# A nanobody against cytochrome b-c1 complex subunit 7

The starting design is a nanobody that lies across several helices and adjoining loops of cytochrome b-c1 complex subunit 7 from flowering plants. None of these binders was made or tested, so every structure and binding effect is a prediction.

Target: MASTFSKWLVDPKKNPLAAIHKKSLSARLRNYGLRYDDLHDPMYDLDVKEALNRLPREIVDARIQRLKRAMDLSMKHQYLPEDLQAMQTPFRSYLQEMLALVKRERAEREALGALPLYQRTIP

Starting nanobody: QLQLVETGGGLVKPGGSLRLSCVVSGFAVRALLKAWVRQAPGKELEWVSDITSDGEYIYYADSVKGRFTISTDNAKNTLYLQMSSLKPEDTAVYYCARLDLSPDEINLYWGQGTQVTVSS

Modelled complex:
Amino acid sequence: MASTFSKWLVDPKKNPLAAIHKKSLSARLRNYGLRYDDLHDPMYDLDVKEALNRLPREIVDARIQRLKRAMDLSMKHQYLPEDLQAMQTPFRSYLQEMLALVKRERAEREALGALPLYQRTIP
Amino acid sequence: QLQLVETGGGLVKPGGSLRLSCVVSGFAVRALLKAWVRQAPGKELEWVSDITSDGEYIYYADSVKGRFTISTDNAKNTLYLQMSSLKPEDTAVYYCARLDLSPDEINLYWGQGTQVTVSS
Repeated sequence: MASTFSKWLVDPKKNPLAAIHKKSLSARLRNYGLRYDDLHDPMYDLDVKEALNRLPREIVDARIQRLKRAMDLSMKHQYLPEDLQAMQTPFRSYLQEMLALVKRERAEREALGALPLYQRTIP
Repeated sequence: QLQLVETGGGLVKPGGSLRLSCVVSGFAVRALLKAWVRQAPGKELEWVSDITSDGEYIYYADSVKGRFTISTDNAKNTLYLQMSSLKPEDTAVYYCARLDLSPDEINLYWGQGTQVTVSS
């Protein structure tokens, strides 16, 4: 029940409330010049940490600068100027492709580390 | 409710040292970026140093490089700024700041500051 209903709630194609949530998140990200991918925390997700370590230095530096800008704006009780907010692309990904690769590689390592089926069942 | 409390400020002579601490009180919160920011009398806010949550990226303003060291103790949820070779131009109120982000929530926190005065 909760799992199926929850999937319905977050799918914008099936639930207009999910579209409203994404619009609200997009507005908050634009206010501070942030991207959705910026919100992943490498402290609590080792796949994210590995993915960030593999990305070009320029992309990682830009992420850090966006985080610093957001903090500065908040301390000043300001948002980005409206023309800059309009230029933001909060859902353009820079992390998801690398993250998927890291997760696939980890899954392959775990499968190779598991005992082969015939090894587990053959005396 | 989350609160940031800066401590360790005070009066020190030029060339002296201080260690600032920023302790988080309240509910446990993940921080993507932690920073020290200062404001000298009559001046705008100046970004002093920052550190990412995993400690992999550290930045220092040119005015403090080689003299200040930022560090974090994630187990104690505490951010530090070790200041050495202090100069009169380091006189300011020092604030700690945190960017706590999740997919559904953006929370930016800062404390009320601690005064550092470098004077003969």

Numbering runs sequentially along each chain, with no antibody scheme. The binder's CDR3 meets a hydrophobic surface around target L29, L34, L67 and M71, while its framework covers target M75. CDR1 reaches the loop around target D41, and CDR2 offers acidic side chains to target K49 and K68. Each variant is compared with the parent sequence, the best design so far.

## The helical face and its neighbouring loop

How does D50N affect the predicted thermodynamic favourability of binding? It goes down. In CDR2, D50 forms a salt bridge with target K68, and with asparagine there the nanobody cannot be placed reliably. The swap keeps the size and removes the charge, which suggests that the charge matters.

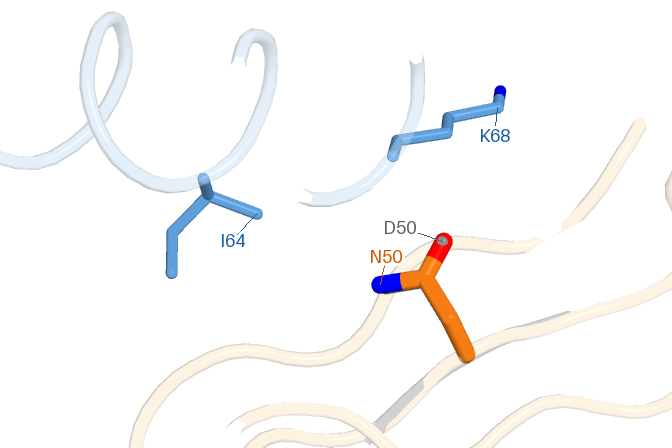
D50N is shown with the old side chain gray, the new one orange, and target I64 and K68 blue. The close-ups each come from a single predicted structure, whose polar contacts are dashed; a bond that most other predictions lack is treated as absent in the text.

Is the computed effect of A35M+I106V on affinity positive, negative or null? Negative. A35 in CDR1 grazes target M71, and I106 in CDR3 rests against target R28, L29 and L34. The variant has no dependable pose. Methionine may crowd the interface or valine may underfill it, but we cannot separate the two.

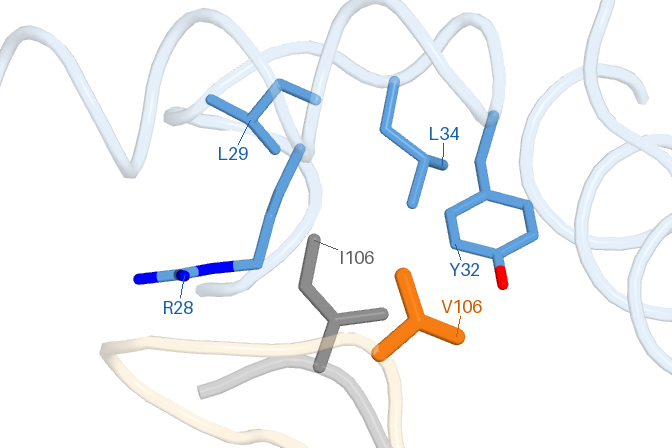
I106V is shown beside target R28, L29, Y32 and L34.

Where does R30N fall in the predictions: stronger binder, weaker binder or no change? No change. This CDR1 position keeps its contact with target Y44 and loses target D41, while binder D104 loses a hydrogen bond to target H21. Those contacts seem dispensable here, and the starting design remains the parent sequence.

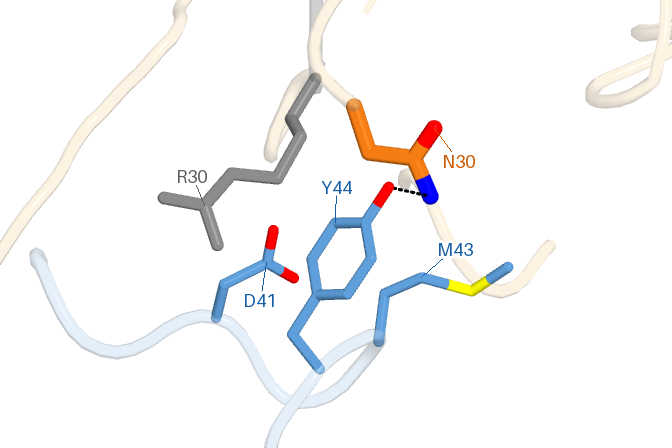
R30N is shown near target D41, M43 and Y44.

## CDR3 and the hydrophobic surface

Can you tell me whether A97H+L99F is expected to bind more tightly or more loosely than the parent sequence? Neither; it is modelled to bind about as well. In CDR3, A97 only brushes target M71 and M75, whereas histidine meets M71 and hydrogen-bonds to S74. F99 adds target L34 to leucine's L67 and M71. However, binder W47 loses target M71 and binder L108 loses target A70, so gains and losses may cancel.

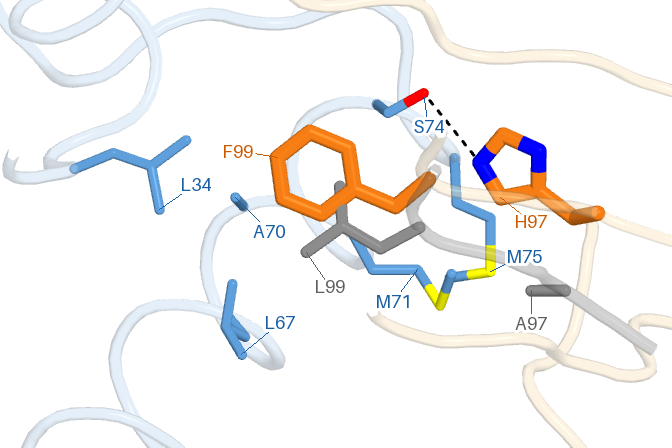
A97H+L99F is shown among target L34, L67, M71 and S74.

Is L99F+I106F predicted to be deleterious to binding? No, it is highly advantageous. Binder position 99 trades target L67 for A70 and S74, keeping M71. F106 retains isoleucine's partners and also reaches target Y32 and L39. The larger rings plausibly cover this nonpolar surface more fully, though neither swap can take sole credit. Both enter the parent sequence.

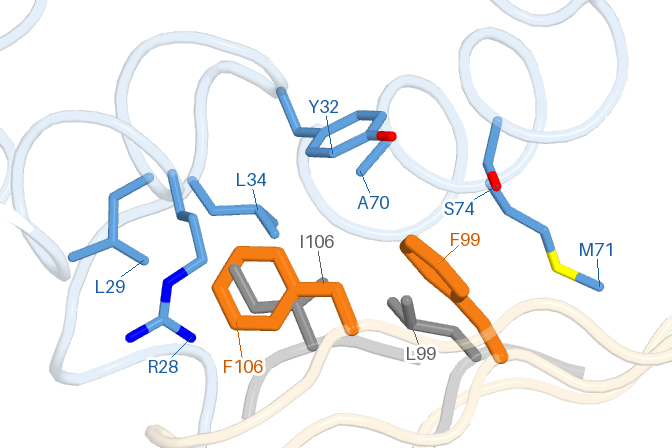
L99F+I106F is shown with target L29, Y32, L34, A70 and M71.

What does P103I do to the computed favourability of binding? It lowers it. This CDR3 position keeps its backbone hydrogen bond to target R28, but exchanges target L39 for H21 and Y36. Binder L108 also loses target S74. Proline restricts the backbone, so it may help hold a useful loop shape.

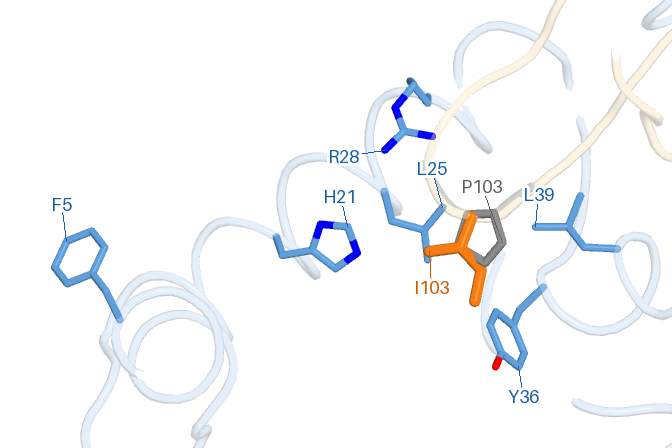
P103I is shown near target H21, R28, Y36 and L39.

Does F99I have a positive, negative or null effect on predicted affinity? Strongly positive. Isoleucine gives up target A70 and S74 for L34 and L67, keeping M71. In the framework, L45 gains target K76 and Y95 gains target M75. The smaller branched side chain may let the whole nanobody settle differently. F99I is carried forward.

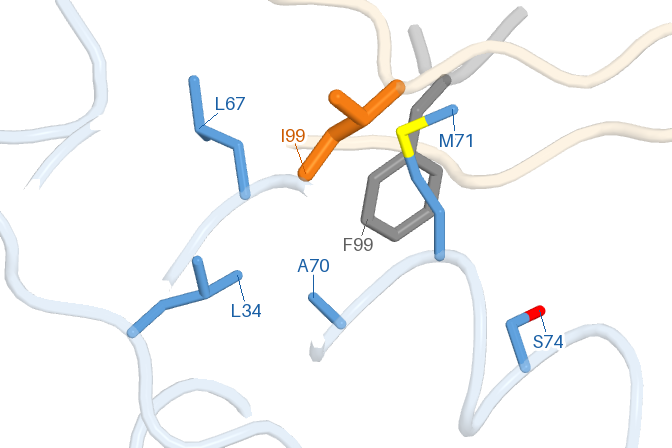
F99I is shown among target L34, L67, A70, M71 and S74.

Which bin suits I99F+P103V: stronger, weaker or unchanged? Much weaker, by prediction. F99 returns to target A70 and S74, and the framework contacts just gained disappear. Binder P103 has no stable partner in this parent sequence, while valine meets target Y36 and makes a backbone hydrogen bond to target R28. Undoing F99I probably explains much of the loss, though valine may contribute.

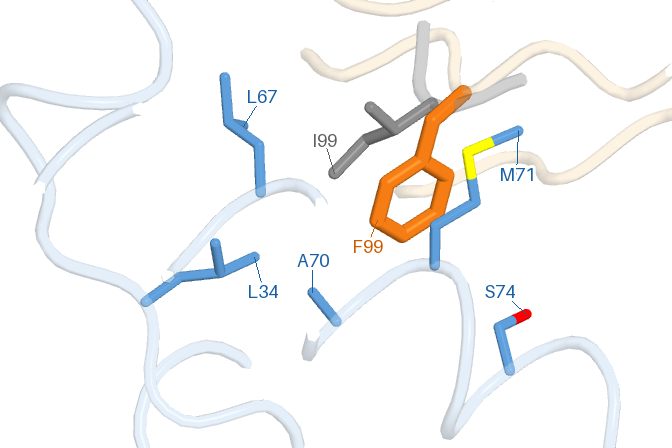
I99F is shown beside target L34, L67, A70, M71 and S74.

## CDR2 at the edge of the site

Would you expect D54G+Y57A to bind more tightly or more loosely? Far more loosely, as modelled. Binder D54 touches target P42 and M43 and forms a salt bridge with K49, while binder Y57 lies against target V60 and I64. Their small replacements hardly reach the target, and binder E56 also loses its bridge to K49. Charge pairing and nonpolar contact vanish together, so either could be responsible.

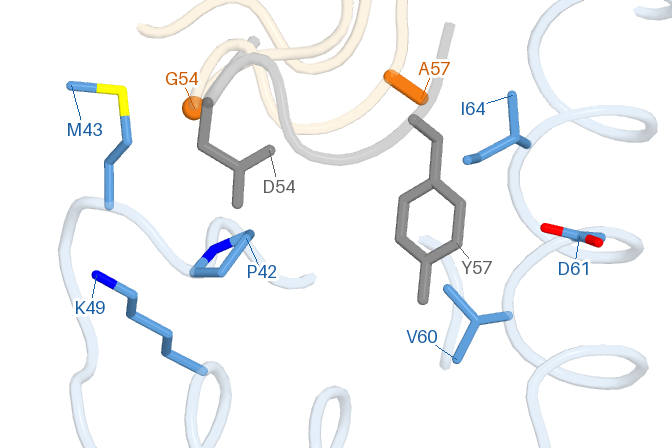
D54G+Y57A is shown with target M43, K49, V60 and I64.

## Across the CDR loops

Does V29G+I99F+L101V harm predicted binding? No, it helps. Position 29 in CDR1 has no persistent target contact before or after, and V101 in CDR3 keeps leucine's contact with target L39. This time F99 retains target L34, L67 and M71 and adds L39 and A70. Binder R30 gains a salt bridge to target D41, and binder D104 comes against target Y36.

The value of phenylalanine at 99 thus seems to depend on its surroundings. A smaller neighbour or a more flexible CDR1 may make room for it, but no swap is isolated. All three join the parent sequence.

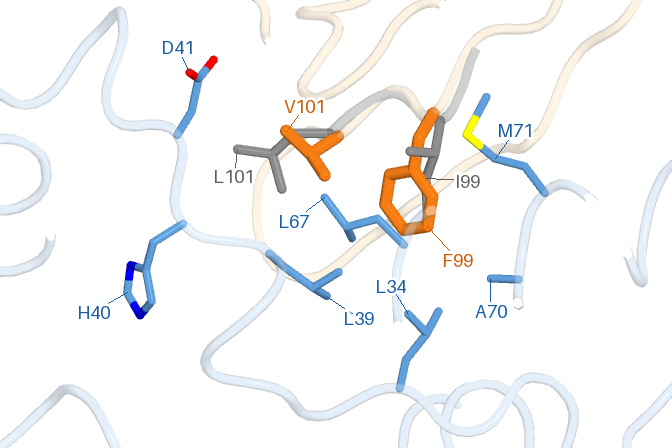
I99F+L101V is shown among target L34, L39, L67, A70 and M71.

How does the modelled favourability of binding respond to D104N? It is essentially unaffected. In CDR3, asparagine preserves the backbone hydrogen bond to target H21 and the hydrogen bond to target Y36, although it sits less closely against both. The negative charge appears unnecessary here. The parent sequence keeps D104.

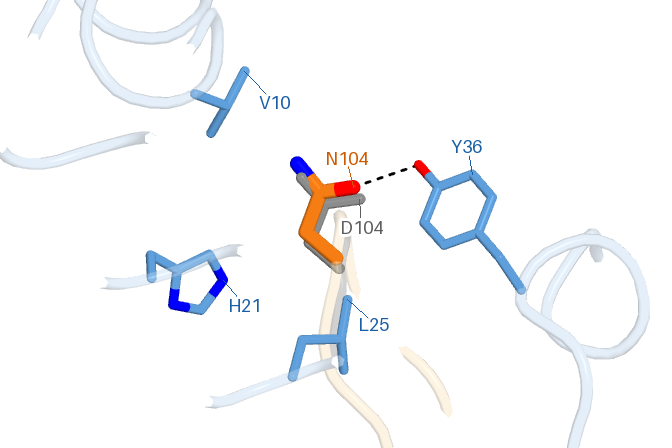
D104N is shown near target H21, L25 and Y36.

Is the expected effect of L32M+D50Q+L108Q on affinity positive, negative or null? Strongly negative. L32 in CDR1 touches target L39, D41 and L67, binder D50 pairs with target K68, and L108 in CDR3 meets target Y32, A70, M71 and S74. No trustworthy pose emerges for the variant. Losing the charge at 50 echoes D50N, and polar glutamine may suit the surroundings of 108 poorly, but each swap's share is unknown.

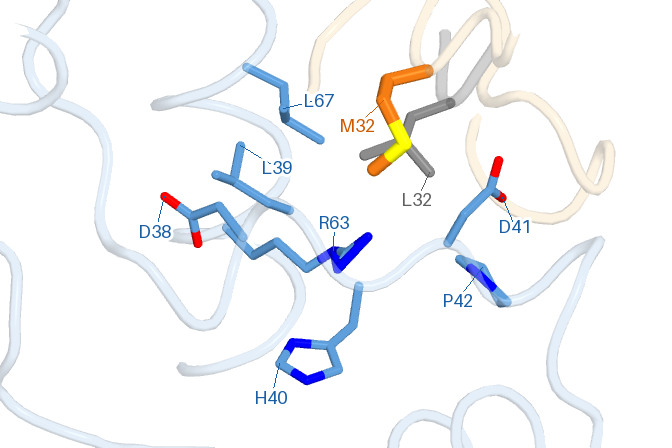
L32M is shown beside target L39, D41 and L67.

How would you sort E56D+Y57E: stronger binder, weaker binder or no change? No change is predicted. In CDR2, D56 still pairs with target K49. Binder E57 keeps target I64, loses V60 and forms a salt bridge with the target's own R57. That pairing may offset the losses, which include binder R30's bridge to target D41. Neither swap is kept.

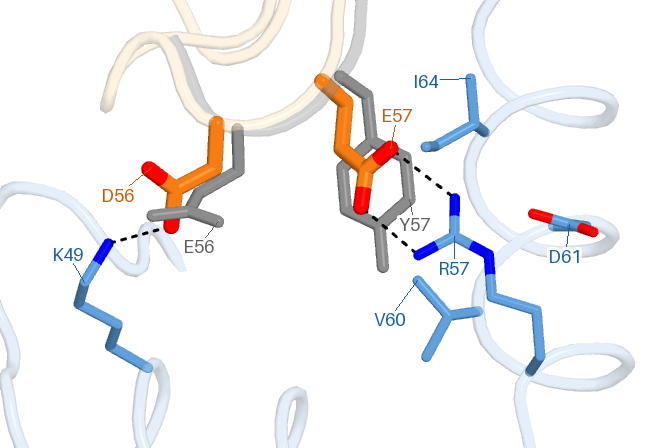
E56D+Y57E is shown with target K49, R57, V60 and I64.

Could you say whether R30N+F106I holds the target more tightly or more loosely than the parent sequence? Far more loosely, in the prediction. N30 hydrogen-bonds to target Y44 but loses the salt bridge to D41. I106 loses target L25, L39 and the backbone hydrogen bond to R28. Since R30N alone is neutral in the starting design, suspicion falls on the missing ring. Yet R30 has no salt bridge in that design, so both swaps may matter here.

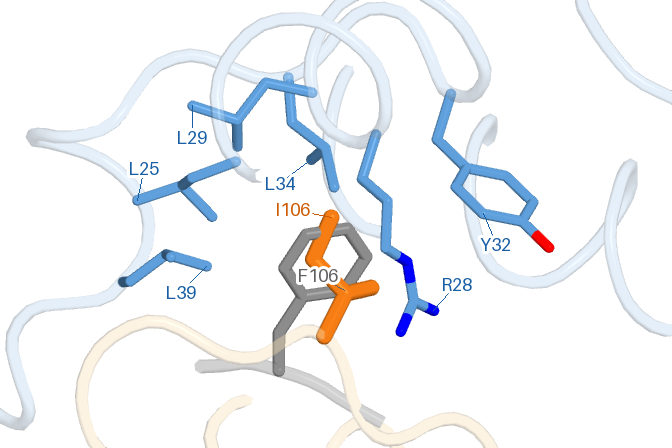
F106I is shown among target L25, R28, L29, Y32, L34 and L39.

Is D104Y deleterious to computed binding? No, it is neutral. Tyrosine lies against target H21 and Y36, as aspartate does, but without the hydrogen bonds. Together with D104N, this suggests a tolerant position. The parent sequence stays as it is.

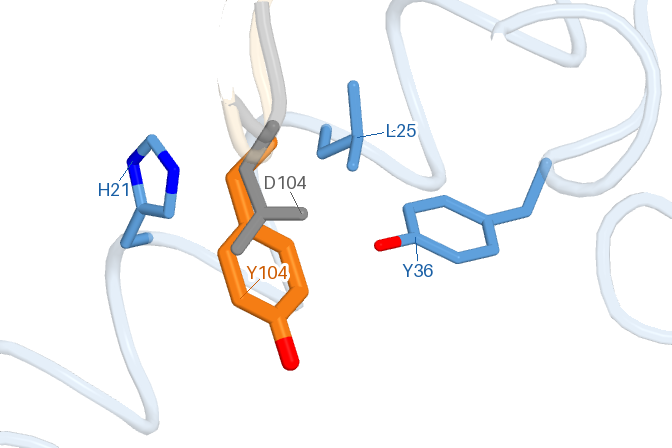
D104Y is shown near target H21, L25 and Y36.

What happens to the predicted favourability of binding with F99L+F106I? It falls sharply. L99 keeps only target L67 and M71, and I106 no longer covers target L25 or Y32, though its backbone hydrogen bond to R28 survives. Binder L45 and Y95 lose target K76 and M75 respectively, and binder R30 loses its salt bridge. Shrinking both CDR3 side chains probably leaves the hydrophobic surface underfilled.

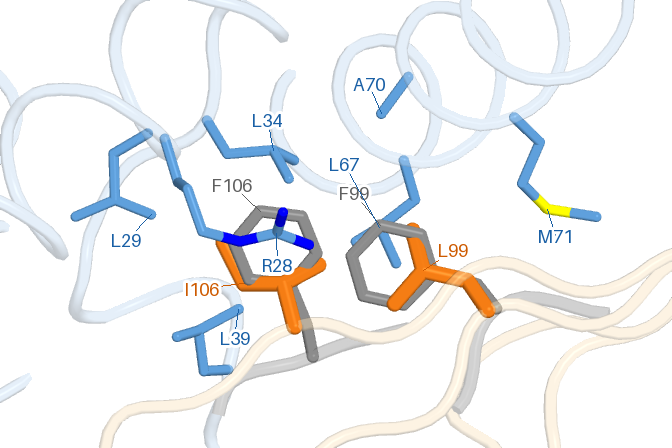
F99L+F106I is shown with target R28, L29, L34, L39, L67 and M71.

## The whole interface

The best design carries V29G+L99F+L101V+I106F relative to the start, and is predicted to bind far better, with a confidently modelled interface.

Final nanobody: QLQLVETGGGLVKPGGSLRLSCVVSGFAGRALLKAWVRQAPGKELEWVSDITSDGEYIYYADSVKGRFTISTDNAKNTLYLQMSSLKPEDTAVYYCARFDVSPDEFNLYWGQGTQVTVSS

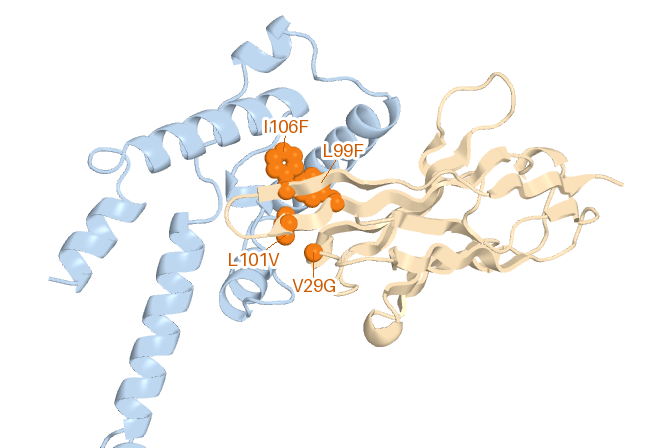
The final complex is shown with the target pale blue, the binder pale orange, and side chains that differ from the start as orange spheres.

So what does this target want? The predictions favour a well-fitted hydrophobic CDR3. Every improved design has phenylalanine at binder position 106, which in the final complex spans target L25, R28, L29, Y32, L34 and L39. Position 99 does best with a nonpolar side chain reaching target L34, L67 and M71: isoleucine alongside V29 and L101, or phenylalanine alongside G29 and V101. Binder L32, L33, W47, L108 and W110 extend the nonpolar contact, although none is varied alone.

Around that core, the predictions favour aspartate at binder position 50 facing target K68, and probably acidic side chains at 54 and 56 facing target K49. Binder position 57 accepts tyrosine or, alongside D56, glutamate, and position 104 accepts aspartate, asparagine or tyrosine.

The predictions argue against neutralising binder D50, replacing P103 with a branched residue, or stripping the side chains from 54 and 57 together. They also disfavour every combination tried that shrinks position 106. Above all, they favour judging each side chain with its neighbours, since the same swap can belong to a loss in one setting and a gain in another.